The target is an oxidoreductase molybdopterin-binding domain-containing protein from Halobacteriovorax.

Target sequence: MKHLISIILLLFSINIYSINYSKQKVFIGGNVKAPKTYTIEEISKLPQSTADIHDPYSKNKKVRFQGILLADLFKIHANKNSKRIEIIAINDYKVTIDRSFIEKEKMLLAIKGDGSFLTVKEKGPARIVVPGKGELKEGKLAKEGVNWVWFVRSINFL

Starting minibinder sequence: MSAAERAKDPQYKQLATRKAMRAMVRYMKENGMTDEDEMAEILAIFDPAGTFTDDERMAIVRE

A model of the two together, with the target as the first chain:
């Protein structure tokens, strides 16, 4: 009995110190039917897609990203006349992107890489990836990588 | 991505401010990070131009 109690306390202690990125929130607002805030866990229950990408921000390591297509967020949330999306990171980095580009490039709001929730080191827990561009070469990321938004805080339909 | 390219990248540039570093520390703490050395190391990853010294990043972690 004493050893079982110690094992239970140890497991509880491990859980207390674990980083729980699934509780981080993403706000969906703007030209939408109703504004909504998702946790990462709740995003994982929305329609999920995968993209196998050589991540230009991780030395072109091949990663299977999983999340929701921005096109699917349009279908779920946006009013019919919405034509653009604004994506805002926790550091106020911001981009505005046309709906046609999002659809063409299969832009993904990624929450997992290789089966695990994305960490802050991986620029998550919510991160935009752009698989339709293919592999981005070194020297082009400052211009062509601008839509790979890190640490996504909010998405506003315009 | 090379160190020189990271220093020019708009996303890295916007992270290398005191305001953004504070937001990142709050973000890490809200997600359960408690190890101050690990938080400072992560800030350094996102400060490729060396805008802050090691001591300055640790001071931000400890605010």
């Amino acid at each position: 009995m004493k050893h079982l109690i110690s094992i239970i306390l140890l497991l509880f202690s491990i859980n207390i110190y674990s980083i729980n990125y699934s509780k981080q929130k993403v706000f969906i607002g703007g030209n939408v039917k109703a504004p909504k805030t998702y946790t990462i866990e709740e995003i994982s229950k929305l329609p999920q897609s995968t993209a196998d990408i050589h991540d230009p921000y991780s030395k072109n390591k091949k990663v299977r990203f999983q999340g929701i297509l921005l096109a699917d967020l349009f279908k779920i949330h946006a009013n019919k006349n919405s034509k653009r999306i604004e994506i805002i990171a926790i550091n106020d980095y911001k981009v505005t992107i046309d709906r046609s580009f999002i659809e063409k490039e299969k832009m993904l709001l990624a929450i997992k890489g290789d089966g695990s929730f994305l960490t802050v080191k991986e620029k998550g827990p919510a991160r935009i990836v752009v698989p339709g561009k293919g592999e981005l070469k070194e020297g082009k990321l400052a211009k062509e990588g601008v839509n790979w938004v890190w640490f996504v805080r909010s998405i506003n339909f315009l | 991505m090379s160190a020189a390219e990271r220093a020019k990248d708009p996303q890295y540039k916007q992270l290398a401010t005191r305001k953004a570093m504070r937001a990142m520390v709050r973000y890490m703490k809200e997600n359960g990070m408690t190890d101050e050395d690990e938080m400072a190391e992560i800030l350094a990853i996102f400060d490729p131009a060396g805008t802050f010294t090691d001591d300055e990043r640790m001071a931000i972690v400890r605010e």

All structures here are computed models, and every outcome drawn from them is a prediction rather than a measurement.

Step 1 mutates the binder from Q to K at position 14, in helix 2, and the modelled interaction gets weaker. The glutamine rests against target Y93, while the lysine variant cannot be placed reliably. A positive charge may suit this spot poorly, though there is no dependable structure to show why. The starting design remains the current lead.

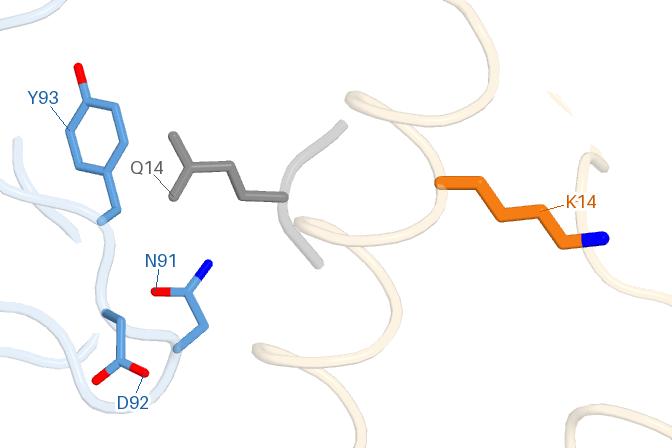
Q to K at position 14, overlaid on the earlier pose near target N91, D92 and Y93, with the old side chain gray, the new one orange and target residues blue. These views use one predicted model apiece and draw its polar contacts as dashes; only those that persist from model to model count as bonds in the text.

Step 2 combines Q to W at position 11, in helix 2, with M to L at position 24, in helix 3. The modelled interaction gets stronger. Tryptophan keeps the glutamine's packing against target Y93 and W150 and adds A89, W148 and V149, but gives up the hydrogen bond to the W150 backbone. Leucine holds on to target F151 and also reaches V120. Either mutation could account for the gain, and both carry forward.

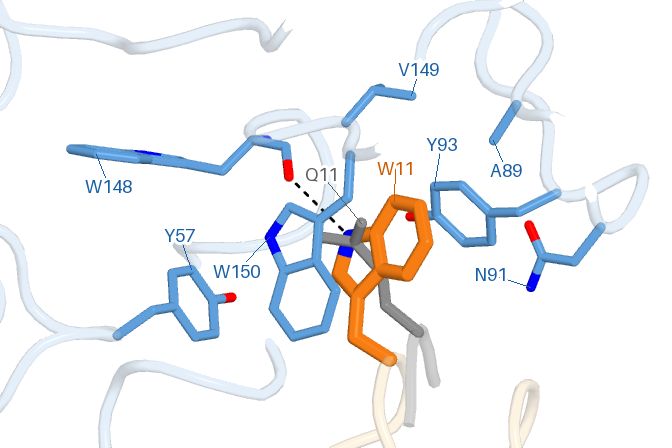
Q to W at position 11, among target A89, Y93, W148, V149 and W150.

Step 3 makes Q to L at position 14 and N to L at position 31, which strengthens the modelled interaction. Binder L14 lies against target Y93, as the glutamine did. In helix 3, binder L31 retains target Y21 and Q24 and adds P125. Leucine plausibly suits the tyrosine and proline rings better than a polar amide does, but the mutations are not tested apart. Both join the current lead.

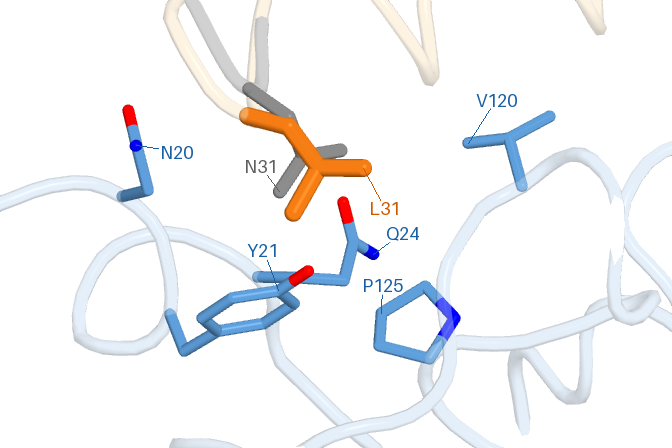
N to L at position 31, beside target Y21, Q24 and P125.

Step 4 pairs Y to E at position 27, in helix 3, with I to P at position 45, in helix 4. The modelled interaction gets much weaker. In the current lead, binder Y27 covers target Q24, I90, P125 and F151, and binder I45 leans on target K121; the variant has no trustworthy placement. A charge on a mostly nonpolar patch and a proline within a helix are both plausible causes. Neither is kept.

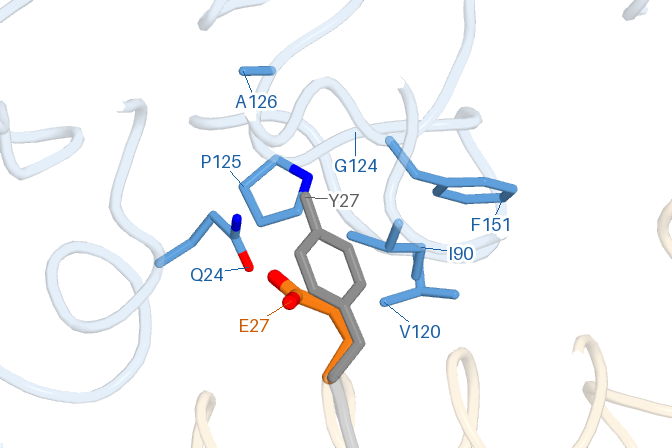
Y to E at position 27, with target Q24, I90, P125 and F151.

Step 5 introduces E to D at position 30 and F to K at position 46, and the modelled interaction weakens sharply. Binder E30, in helix 3, only grazes target K23 and Q24, whereas binder F46, in helix 4, nestles among target V120, K121, K123, W150 and F151. The variant's pose is uncertain. Replacing an aromatic ring with a positive charge beside target lysines seems the likelier problem, and the pair is dropped.

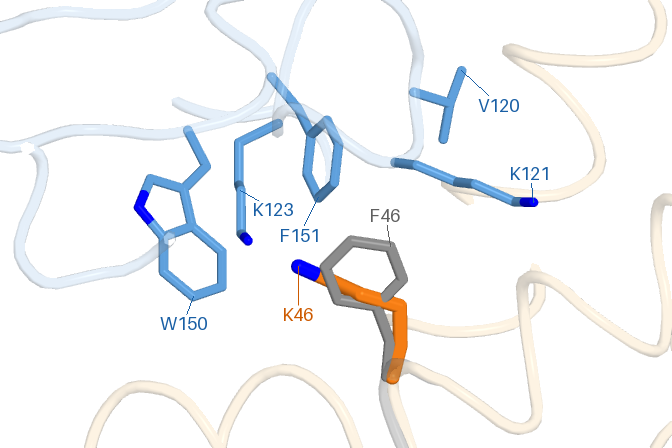
F to K at position 46, overlaid on the earlier pose near target K121, K123, W150 and F151.

Step 6 changes A to G at position 20, in helix 3, giving a stronger modelled interaction. Both residues merely brush target N91. Elsewhere, target V120 gains contact with binder M33 and loses it with binder F46. These contacts do not explain the gain, especially as glycine usually destabilizes a helix. The mutation carries forward.

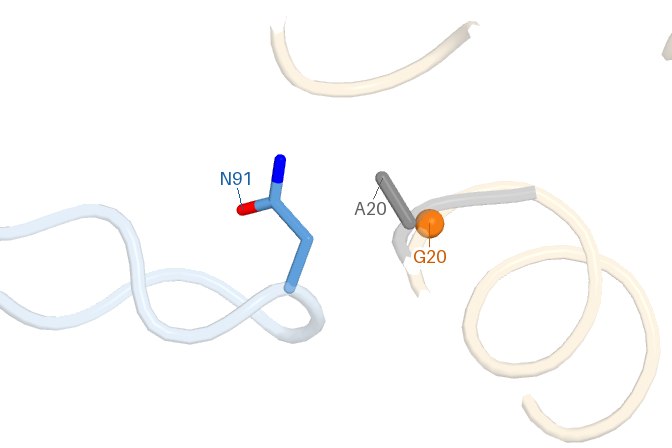
A to G at position 20, next to target N91.

Step 7 reverts W to Q at position 11, and the modelled interaction gets stronger. Glutamine packs on less of the target, just Y93 and W150, but hydrogen-bonds to the backbones of both W148 and W150. Binder E5 also picks up bonds to the backbones of target G139 and K140. An amide that can both donate and accept hydrogen bonds seems to serve better here than a large ring. This also hints that binder L24 drove the gain in step 2. The glutamine enters the current lead.

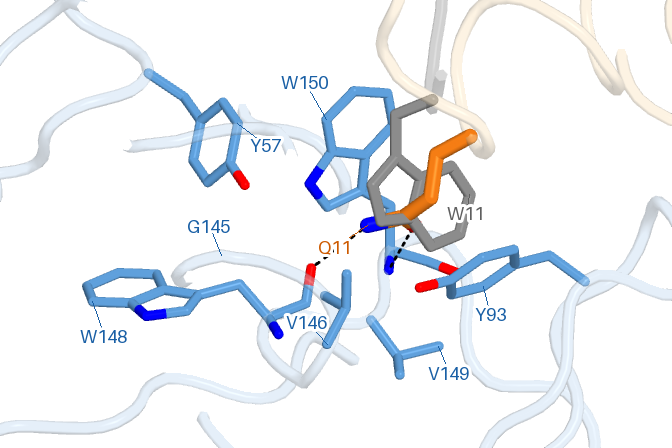
W to Q at position 11, with target Y93, W148 and W150.

Step 8 brings together S to H at position 2, L to S at position 14 and Y to L at position 27. The result is a stronger modelled interaction. In the binder's opening loop, H2 skims target E138, where serine had no lasting contact. Binder S14 exchanges packing on target Y93 for a hydrogen bond to N91. Binder L27 keeps the tyrosine's partners and adds target V120, while binder A23 meets target I90, perhaps because the smaller leucine lets helix 3 settle closer. All three are kept, with no way to divide the credit.

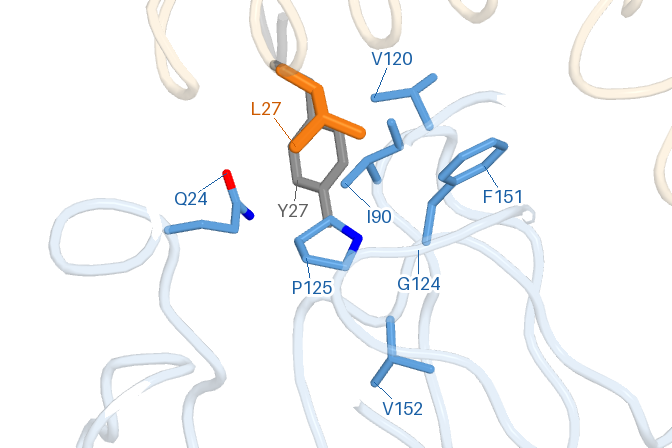
Y to L at position 27, among target Q24, I90, V120, P125 and F151.

Step 9 mutates D to A at position 9, in the loop before helix 2, and the modelled interaction becomes much weaker. Aspartate sits against target A142, which alanine hardly reaches. The binder shifts, losing the hydrogen bonds from its E5 to the target L141 backbone and from its Q11 to the target W150 backbone. Aspartate often caps the start of a helix, so it may help position this segment, though that is an inference. The current lead stands.

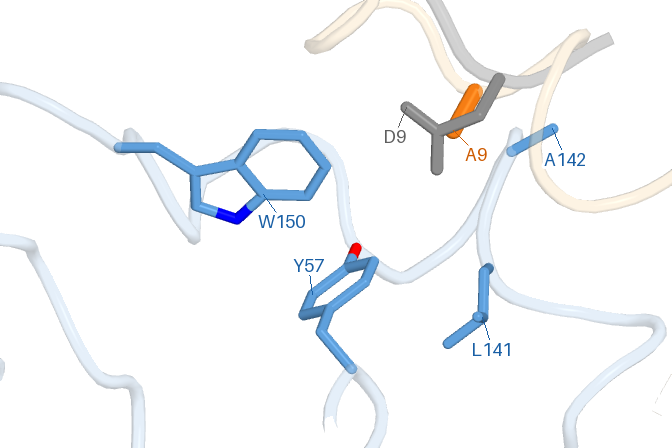
D to A at position 9, near target Y57, L141 and A142.

Step 10 tries A to S at position 4, P to K at position 10 and D to A at position 37. The modelled interaction stays about the same. Binder positions 4 and 37, in helices 1 and 4, make no persistent target contact before or after. Binder P10 rests on target Y93 and A142, while lysine only grazes Y93 and V146, suggesting that the proline's packing is dispensable. None is carried forward.

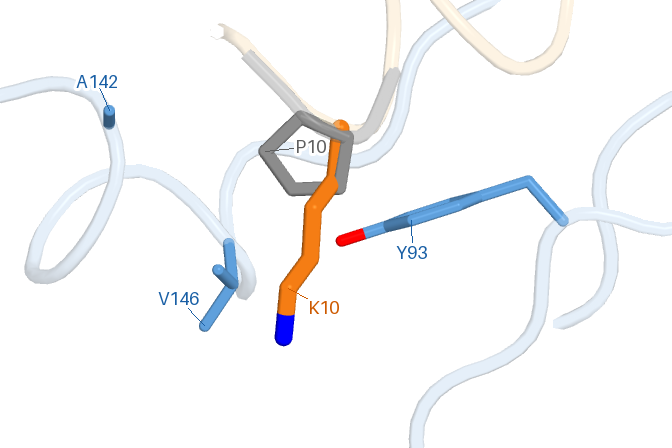
P to K at position 10, with target Y93, A142 and V146.

Step 11, L to Y at position 27 with I to F at position 45, weakens the modelled interaction. Tyrosine loses the leucine's contact with target V120, while phenylalanine lies against target K121 as isoleucine did. Binder L15 also comes away from target W150 and F151. The result agrees with step 8 in pointing to leucine at position 27, although neither step isolates it. Both mutations are set aside.

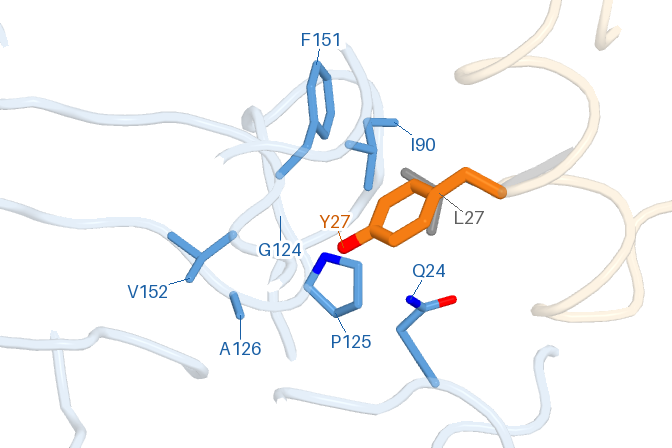
L to Y at position 27, beside target Q24, I90, P125 and F151.

Step 12 changes E to P at position 5, in helix 1, and the modelled interaction gets far weaker. Glutamate lies along target E138 and G139 and hydrogen-bonds to the backbones of G139 and L141. Proline has no lasting contact, the pose moves, and the bond between binder S14 and target N91 disappears. Proline's side chain cannot accept hydrogen bonds and may also distort the helix. The current lead keeps glutamate.

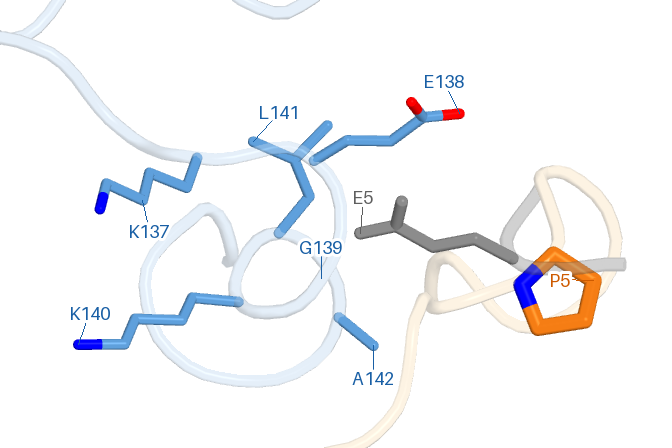
E to P at position 5, alongside target E138, G139, K140 and L141.

Step 13 makes L to K at position 15, in helix 2, for a weaker modelled interaction. Leucine touches target N91, W150 and F151. Lysine stays on N91 and F151 and even hydrogen-bonds to N91, but loses W150. The new bond apparently does not repay the cost of placing a charge beside this aromatic surface, and leucine stays.

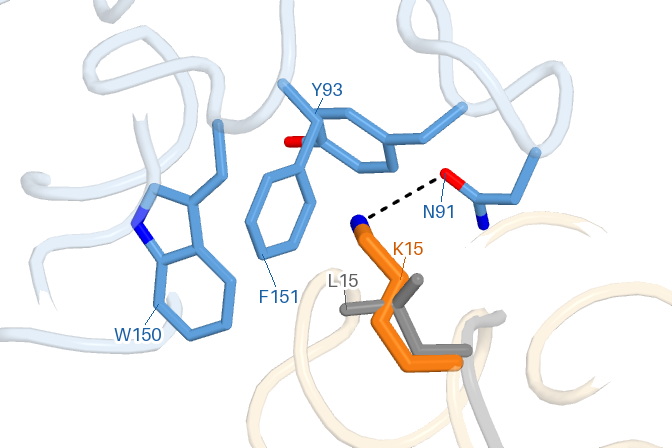
L to K at position 15, with target N91, W150 and F151.

Step 14 couples D to V at position 9 with P to D at position 10, leaving the modelled interaction essentially unchanged. Valine contacts target L141 in place of A142, and the new aspartate keeps target Y93. Binder E5 loses its bonds to the target G139 and L141 backbones, and binder Q11 its bond to target W150, without evident cost. Aspartate is therefore not strictly required at position 9; valine's packing or the neighboring aspartate may supply what the alanine variant lacks. The pair is not adopted.

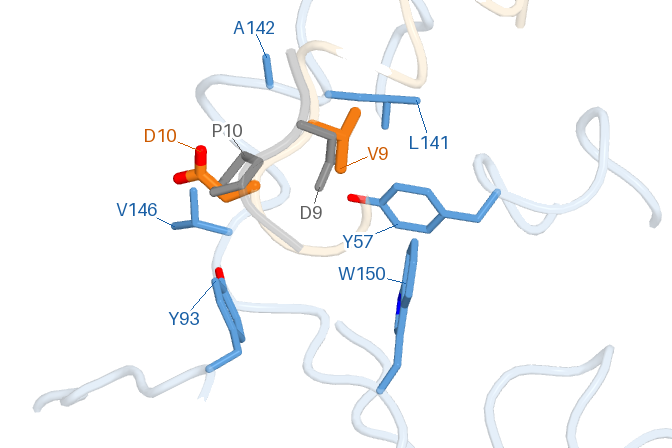
D to V at position 9 and P to D at position 10, near target Y93, L141 and A142.

Step 15 mutates K to Y at position 8, in helix 1. The modelled interaction weakens greatly. Tyrosine presses on target A142, which lysine scarcely meets, but the binder changes pose. Despite new contacts elsewhere, binder L15 leaves target W150 and F151, and binder K19 loses its salt bridge to target D92. The bulky ring seems to gain local packing at the expense of more valuable contacts, and it is not retained.

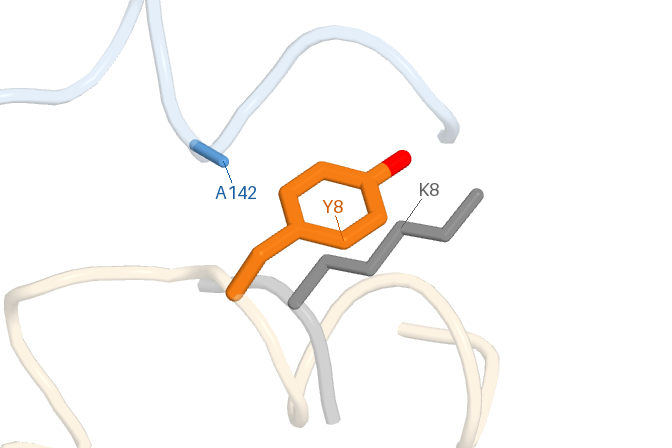
K to Y at position 8, next to target A142.

Step 16 introduces L to P at position 27, and a much weaker modelled interaction follows. Of the leucine's target partners, Q24, I90, V120, P125 and F151, proline keeps only I90. The pose shifts, and even distant binder E5 and S14 lose hydrogen bonds. Proline probably both underfills the patch and disrupts helix 3. The current lead is unchanged.

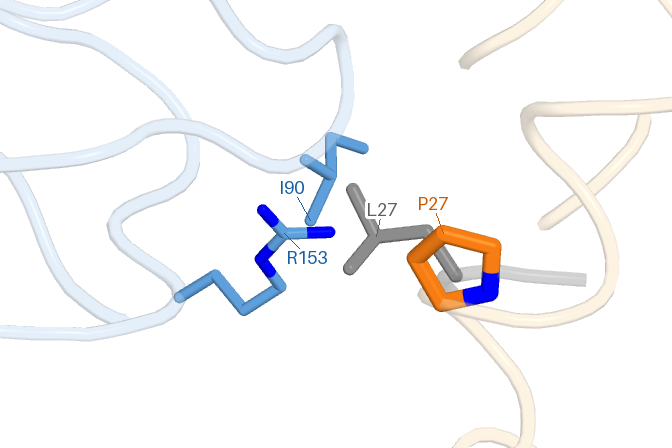
L to P at position 27, with the old binder overlaid on the new pose near target I90 and R153.

Step 17 combines P to M at position 10 with E to H at position 30, and the modelled interaction holds roughly level. Methionine makes only glancing contact with target Y93 and V146, in place of proline's packing on Y93 and A142. Histidine rests on target K23 and hydrogen-bonds to it through its own backbone, where glutamate barely reached. Both positions appear tolerant, unless their effects cancel. Neither mutation is kept.

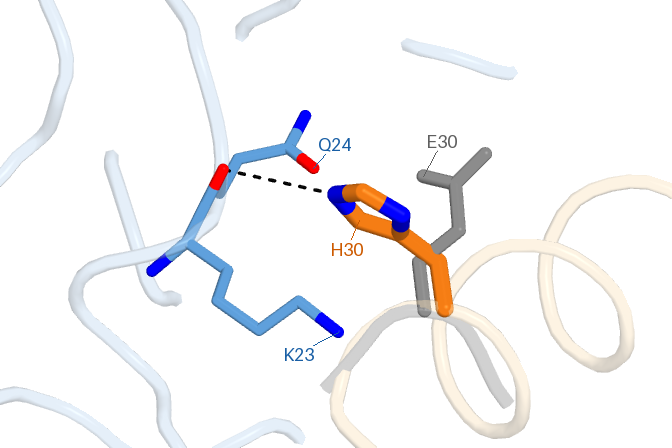
E to H at position 30, beside target K23 and Q24.

The best design overall is the one from step 8: MHAAERAKDPQYKSLATRKGMRALVRLMKELGMTDEDEMAEILAIFDPAGTFTDDERMAIVRE

Its modelled interaction is far stronger than that of the start. It carries S to H at position 2, Q to S at position 14, A to G at position 20, M to L at position 24, Y to L at position 27 and N to L at position 31.

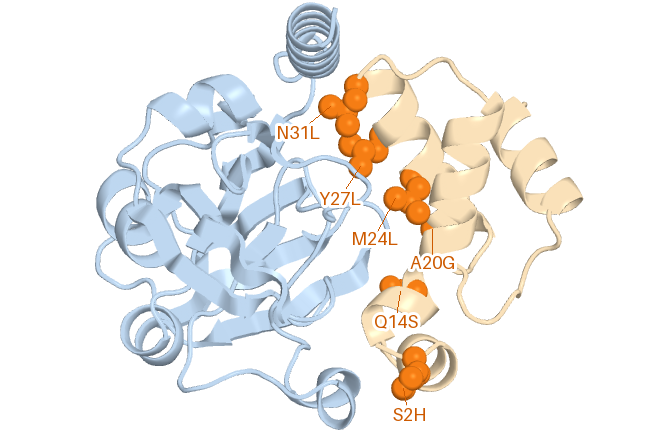
The whole final complex, with the target pale blue, the binder pale orange and the side chains that differ from the start as orange spheres.

Against this target, the predictions favor a nonpolar binder face over target I90, V120, P125, W150 and F151. Leucines at binder positions 15, 24, 27 and 31 and an aromatic F46 carry that face, supported by binder Y12, A23 and M28, while binder I42 and I45 lie against target K121. Around it, the models favor well-placed polar groups: glutamate at position 5 and glutamine at position 11 for the target's backbone, serine at position 14 for target N91, and lysine at position 19 for target D92. Some of these roles rest on contacts or combined mutations alone, and glycine is preferred at position 20 for reasons that remain unclear. Binder positions 4, 10, 30 and 37 appear to allow variation.

The predictions argue against new charges on the nonpolar face, lysine at position 14, proline at helical contact positions such as 5 and 27, and a lone change to alanine at position 9. They also caution against adding large rings just for more packing, since tyrosine at position 8 and tryptophan at position 11 each touch more of the target locally yet give a weaker modelled interaction than lysine and glutamine do.